# Mutating a minibinder against 7,8-dihydroneopterin aldolase

The target is 7,8-dihydroneopterin aldolase from Maricaulaceae, an enzyme of folate biosynthesis. The site lies across two helices and their neighbouring loops.

Target sequence: MKLEPVRPGAAPAARPAHAGERTSVRVRGLRLEAEVGVYDSERGRRQPVRIDLTAEVDASAASPSGRLAEAVNYAALAETVRQIVLSRHHDLLEDLAQLIADTLFADPRITRLNLEIDKLTALDDADSVGVTLERWR

Starting binder, 71 residues: LLELYLRLIPNLPEQLAEVRRRKREAEERGEGEEAREALEREEENLVQMLHILIAAYRQARRRARRARRAR

Predicted complex (target, then binder):
Amino acid sequence: MKLEPVRPGAAPAARPAHAGERTSVRVRGLRLEAEVGVYDSERGRRQPVRIDLTAEVDASAASPSGRLAEAVNYAALAETVRQIVLSRHHDLLEDLAQLIADTLFADPRITRLNLEIDKLTALDDADSVGVTLERWR
Amino acid sequence: LLELYLRLIPNLPEQLAEVRRRKREAEERGEGEEAREALEREEENLVQMLHILIAAYRQARRRARRARRAR
């Protein structure tokens, strides 16, 4: 009786090695010049915004190889956000946040998202004002 | 919603073609491994972004169809 111990002995590689572990990828401090806001003075001009996002990833469901780089690419997340933000004027930061979250959450590998969008020059005596959105499955 | 994705998705094939053109030019000029690897990463990022946007478009289309039938 001869078995192929190399392949069957490798055990289920798809199972998480550490049950109490979570991995997130993040983009912090993404700076964009964006058209946002409802005031007439905000239309047709760009203002500095900062976007922070953290995406929790289920590596066991997201990548056949289990490698994080294949699961979620934070450069691709940042570029997706950039394209959405710069695609048009967005009246409400809340609606922009919902649009970003809807887009990214269409990827089933992402199980939780924390997103902050800040206007950096909207109040003279505040560092920033903005919205936070958190979504999970 | 759908109009955003329909605007963004067609632009990505053109961007991808440009990165691939730049990869060919870098090889023809004999540019170093660092330059070629940077272009490889840029290509991979565009491919993943395209997949993200297509998934988002399909999900948005499914939602629009359900809302139309439910109303």

Every structure here is predicted, and every effect on binding comes from a model's assessment of the interface, not from measurement.

At the start, the binder's first helix sets Leu4 against target Ile84 and Leu99, Tyr5 against Thr103, and Leu8 against Gln83. Its third helix spans the site from target Asn73 to Ala106. Each mutant is made from, and compared with, the baseline: the best design so far.

1. What does A56I do in the binder's third helix? Result: The mutant scores below the baseline and is dropped. Binder Ala56 rests against target Thr103, whereas with isoleucine the model finds no reliable placement for the binder. A branched side chain may be too bulky for this close approach.

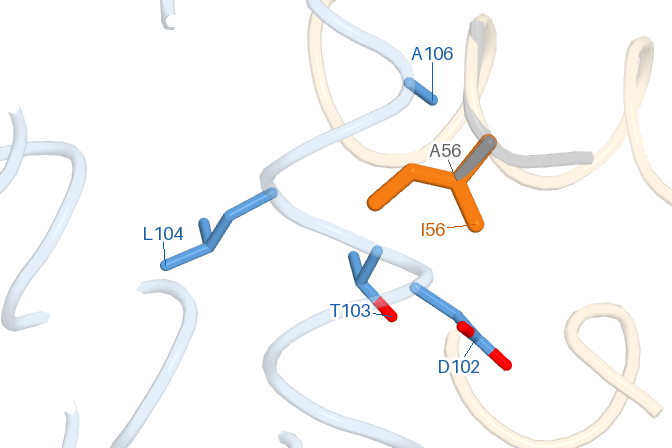
A56I is laid onto the earlier pose, with the old side chain gray, the new one orange, and target Asp102, Thr103, Leu104 and Ala106 blue. Here and below, any dashes link polar atoms that lie close in one sampled model; the text follows the consensus of the predictions, so the two can differ.

2. How does R41W, earlier in the same helix, fare? Result: It scores about level, and the baseline stays. Binder Arg41 has no consistent partner, while tryptophan lies against target Asn73, Tyr74 and Ala75. Meanwhile, binder Met49 loses target Gln83 and binder Gln59 loses target Ala106, so the gains and losses may cancel.

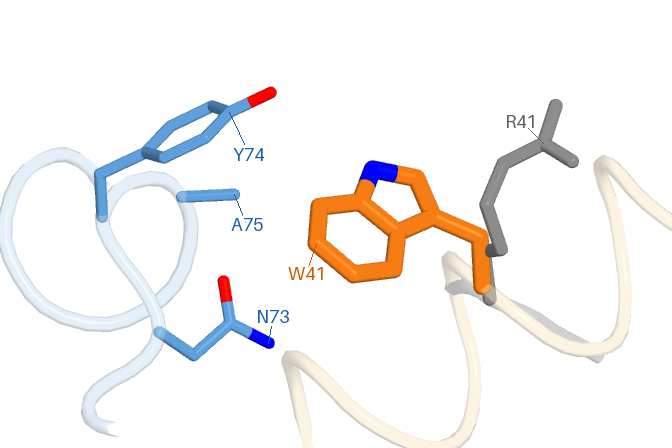
R41W is shown with target Asn73, Tyr74 and Ala75.

3. What follows from E44N + N45I in the third helix? Result: The pair comes out ahead in the prediction and becomes the baseline. Binder Glu44 has no stable contact, but Asn44 takes over the hydrogen bond to target Asn73 from binder Asn45. The new Ile45 covers target Ala75 and Ala76, and binder Met49 trades target Thr80 for Ala76. Keeping a polar bond while covering nonpolar surface plausibly helps, though neither mutation can be credited alone.

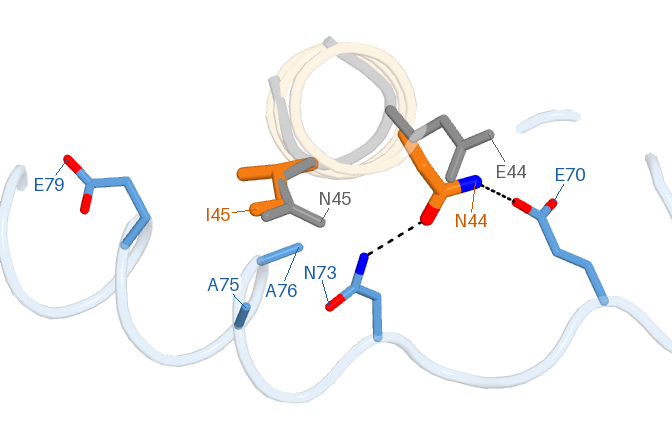
E44N + N45I is shown with target Glu70, Asn73, Ala75, Ala76 and Glu79.

4. Does R7Y in the first helix make a difference? Result: The score is essentially unchanged, and arginine stays. Binder Arg7 only grazes target Ser87 and Arg88, while tyrosine settles against Ser87. Contact with this small polar residue apparently adds little.

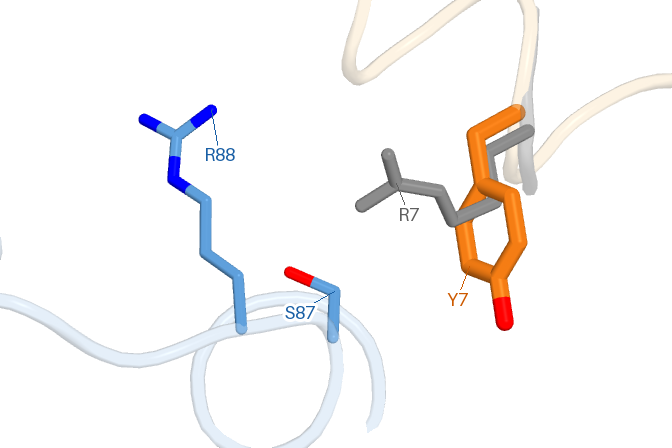
R7Y is shown with target Ser87 and Arg88.

5. How does I52Y in the third helix compare? Result: It is inferior by the score and is not kept. Binder Ile52 sits against target Thr103, while tyrosine reaches target Leu77, Leu104 and Asp107 instead. Binder Gln48 also gains contact with target Ala76. The ring and its hydroxyl may fit less comfortably than a compact aliphatic group, despite their wider reach.

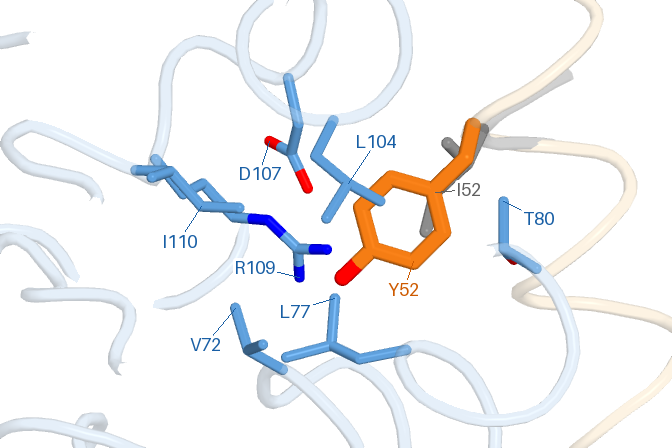
I52Y is shown with target residues including Leu77, Thr80, Leu104 and Asp107.

6. What about H51F, one position earlier? Result: This mutant scores above the baseline and replaces it. Binder His51 touches target Ser65, whereas phenylalanine lies against target Asp107. Elsewhere, binder Leu4 loses target Ile84. The nonpolar ring may sit better against the target's loop, although these contacts do not clearly explain the gain.

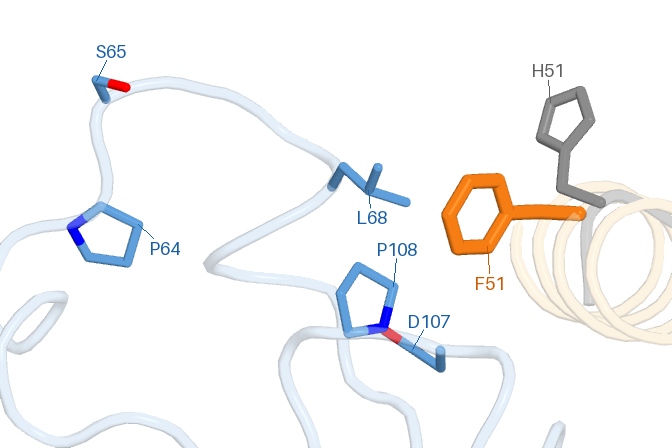
H51F is shown with target Pro64, Ser65, Leu68, Asp107 and Pro108.

7. What happens when both neighbours change in F51L + I52V? Result: The mutant comes out far behind in the prediction and is discarded. Binder Leu51 loses the ring's contact with target Asp107 and finds no lasting substitute. Binder Ile52 touches target Thr103 and Leu104 in this baseline, but valine reaches only Thr103. Binder Ile45 gains target Glu79, and binder Gln48 replaces Met49 against target Ala76. The smaller side chains probably leave the surface underfilled, but their effects cannot be separated.

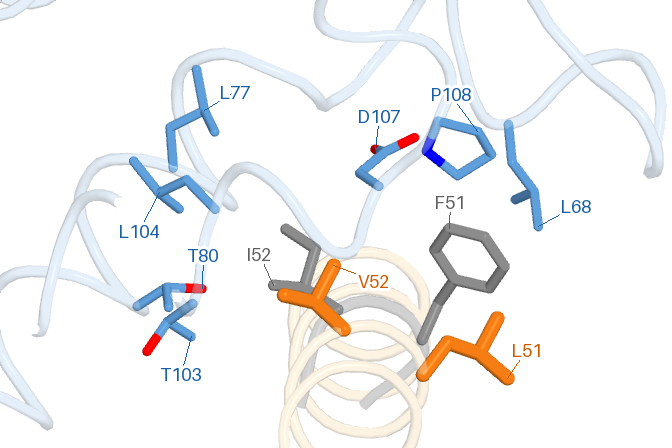
F51L + I52V is shown with target residues including Thr103, Leu104, Asp107 and Pro108.

8. How does L4M + F51W, spanning the first and third helices, perform? Result: It scores far below the baseline, which stands. Binder Met4 keeps leucine's contact with target Leu99 and adds Ile84. Binder Trp51 meets target Pro64 instead of Asp107. The larger ring may not fit where phenylalanine does, though methionine could share the blame.

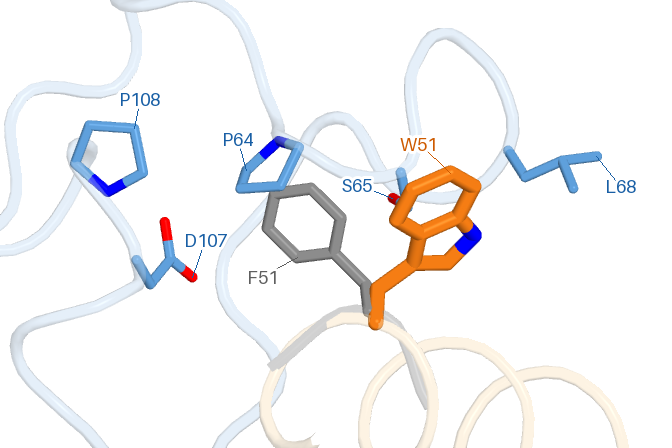
F51W is shown with target Pro64, Ser65, Leu68, Asp107 and Pro108.

9. What does a small polar side chain do here, in F51N? Result: The prediction is roughly a tie, and phenylalanine is retained. Binder Asn51 leaves target Asp107 for Pro5 and Val6 near the target's amino terminus, hydrogen bonding to the Val6 backbone. Binder Leu50 also meets target Val6, and binder Ile9 and Ile54 meet target Leu3. These new contacts may compensate for the missing ring.

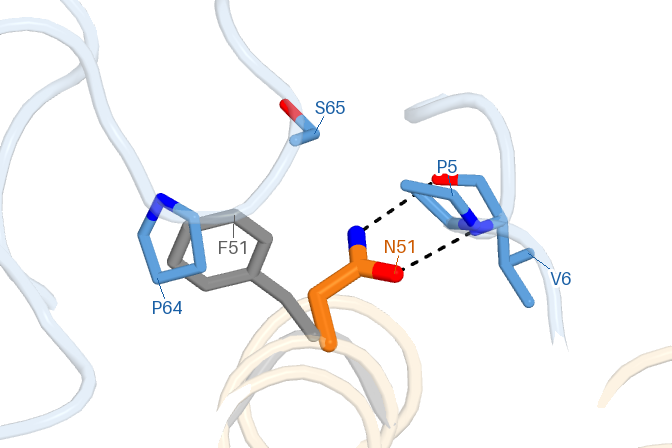
F51N is shown with target Pro5, Val6, Pro64 and Ser65, with the old binder laid onto the new pose.

10. What is the effect of N44D + A55G in the third helix? Result: The pair is far inferior by the score and is rejected. In the baseline, binder Asn44 hydrogen bonds to target Asn73, and binder Ala55 touches target Ala106. The mutant has no dependable pose. Aspartate removes a hydrogen bond donor and adds charge, while glycine removes a methyl group and tends to loosen helices, so either could be responsible.

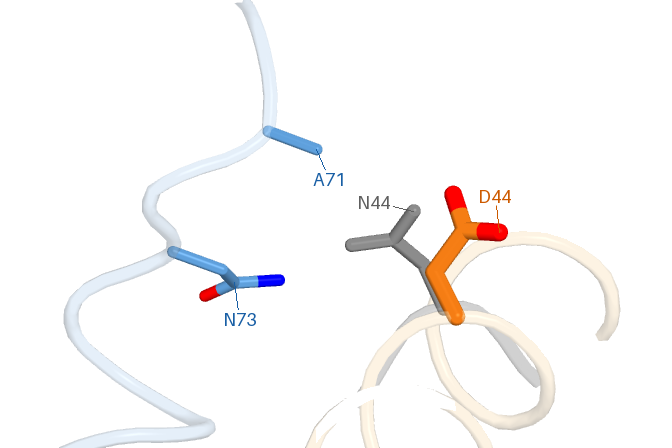
N44D is laid onto the earlier pose beside target Ala71 and Asn73.

11. How does N44E + R71Q turn out? Result: It falls far behind in the prediction and is set aside. The model cannot place this binder with confidence. Binder Arg71, at the chain's end, has no regular target contact, so suspicion falls on replacing binder Asn44 and its bond to target Asn73. That remains an inference, since the mutations come together and the starting design does dock with Glu44.

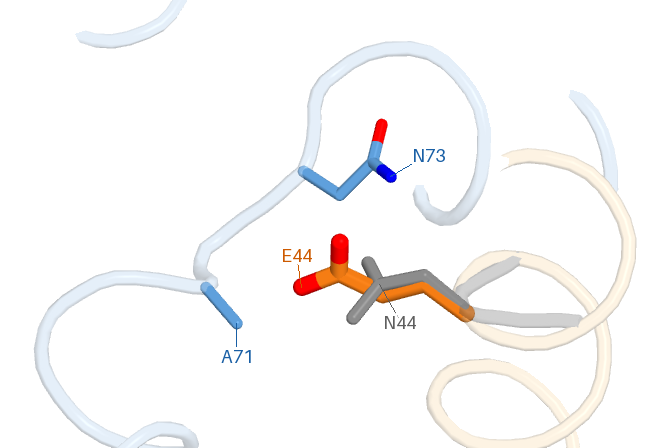
N44E is laid onto the earlier pose beside target Ala71 and Asn73.

12. What does M49H do midway along the third helix? Result: The mutant scores far below the baseline, so methionine stays. Binder Met49 lies across target Ala76 and Glu79, while histidine leaves the binder's placement uncertain. A rigid polar ring probably follows this helical surface less well than a flexible nonpolar chain.

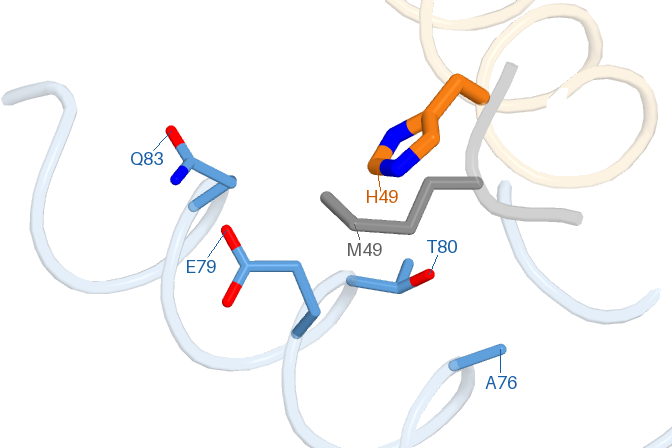
M49H is shown with target Ala76, Glu79, Thr80 and Gln83.

13. How does A56L fare? Result: By the score it is far inferior, and alanine remains. The contact between binder Ala56 and target Thr103 gives way to a complex with no trustworthy pose. Leucine and isoleucine branch differently yet both lose, which suggests that size is the problem.

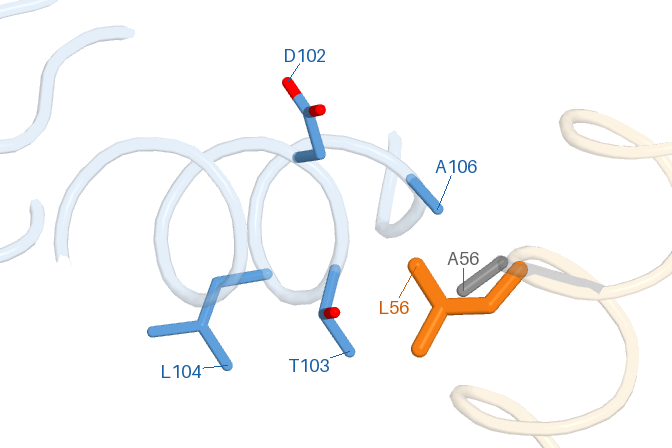
A56L is laid onto the earlier pose beside target Asp102, Thr103, Leu104 and Ala106.

14. What comes of P10G, in the loop after the first helix? Result: It is superior by the score and becomes the baseline. Neither proline nor glycine contacts the target consistently, but binder Arg7 no longer sits close to the like-charged target Arg88. A more flexible loop may let the helix settle differently. Relief of repulsion is an uncertain explanation, since removing the charge in R7Y makes little difference.

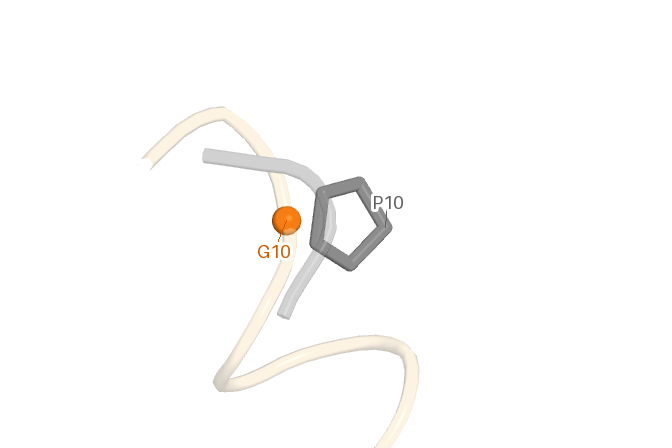
P10G is shown with no target residue near enough to draw.

15. What does Y5V do in the first helix? Result: The mutant comes out far behind in the prediction and is dropped. Binder Tyr5 both presses against target Thr103 and hydrogen bonds to it. Valine holds no stable contact, and the binder shifts. It probably lacks the reach, as well as the hydroxyl, to anchor this helix.

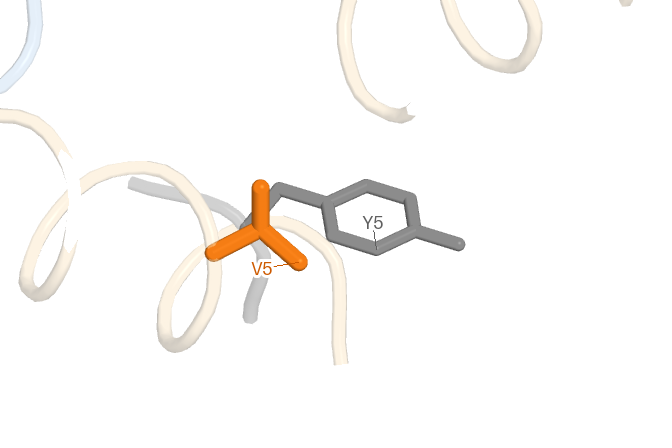
Y5V is shown with the old binder laid onto the new pose and no target residue near enough to draw.

16. And L8Q, a turn further along? Result: It scores below the baseline and is not carried forward. Both side chains touch target Gln83. However, binder Leu4 leaves target Leu99 for Ser87 and Arg88, while binder Arg63 gains a salt bridge to target Asp102. The lost nonpolar packing may outweigh the new charge pair.

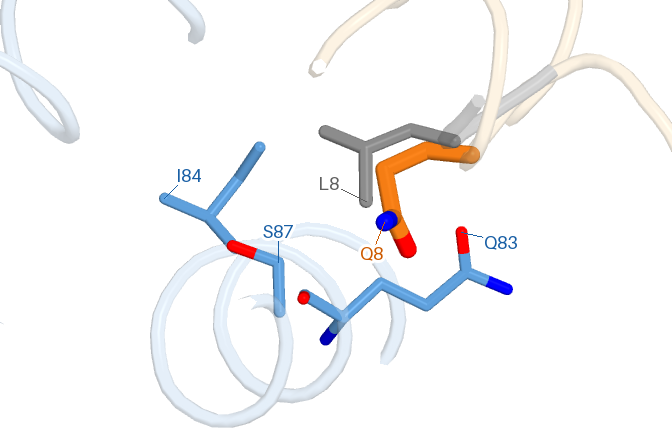
L8Q is shown with target Gln83, Ile84 and Ser87.

17. How does M49H + I52Q in the third helix compare? Result: The pair is far inferior by the score, and the baseline holds. Binder His49 keeps methionine's contacts with target Glu79 and Gln83 but exchanges Ala76 for Thr80, to which it hydrogen bonds. Binder Gln52 still touches target Leu104, and bonds to the Thr103 backbone in place of isoleucine's packing there. The binder shifts, separating its Asn44, Ile45 and Gln48 from their respective target partners Asn73, Ala76 and Arg109. The new bonds apparently do not repay these losses, and M49H is already very costly alone.

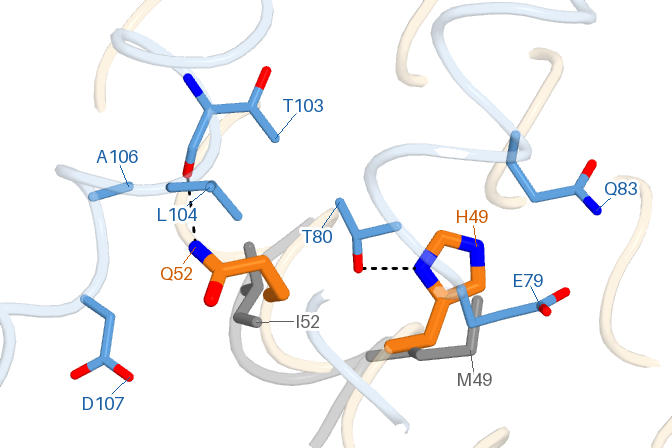
M49H + I52Q is shown with target residues including Glu79, Thr80, Gln83, Thr103 and Leu104.

The best design overall is mutant 14, which carries P10G + E44N + N45I + H51F. It scores far above the starting design, and its interface is predicted with confidence.

Final sequence: LLELYLRLIGNLPEQLAEVRRRKREAEERGEGEEAREALEREENILVQMLFILIAAYRQARRRARRARRAR

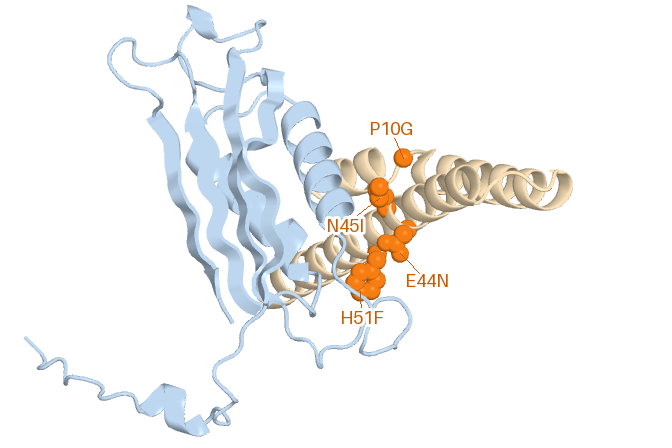
The whole final complex is shown with the target pale blue, the binder pale orange, and side chains that differ from the start as orange spheres.

What does this target want from a binder? On the first helix, the predictions favor Tyr5, which packs and hydrogen bonds at target Thr103, flanked by nonpolar Leu4 and Leu8 against target Leu99 and Gln83. In the following loop, they prefer glycine to proline at position 10.

On the third helix, they favor a design with neutral amides facing target Asn73: binder Asn44 bonds to it, and binder Gln48 bonds to the target's backbone at Ala71 and Asn73 and to its Arg109. Nonpolar side chains carry the middle, with binder Ile45 on target Ala75 and Ala76, Met49 on target Ala76, Glu79 and Gln83, and Ile52 on target Thr103 and Leu104. Binder Phe51 suits target Pro64, Asp107 and Pro108, although asparagine scores similarly through other contacts. Small Ala55 and Ala56 let the binder lie close to target Ala106 and Thr103.

The predictions argue against bulk at binder position 56, tyrosine at 52, histidine at 49, valine at 5 and glutamine at 8. Acidic residues at 44, leucine or tryptophan at 51, valine or glutamine at 52 and glycine at 55 are also suspect, though only from paired mutations. Added contacts alone are a poor guide, especially when they displace existing ones.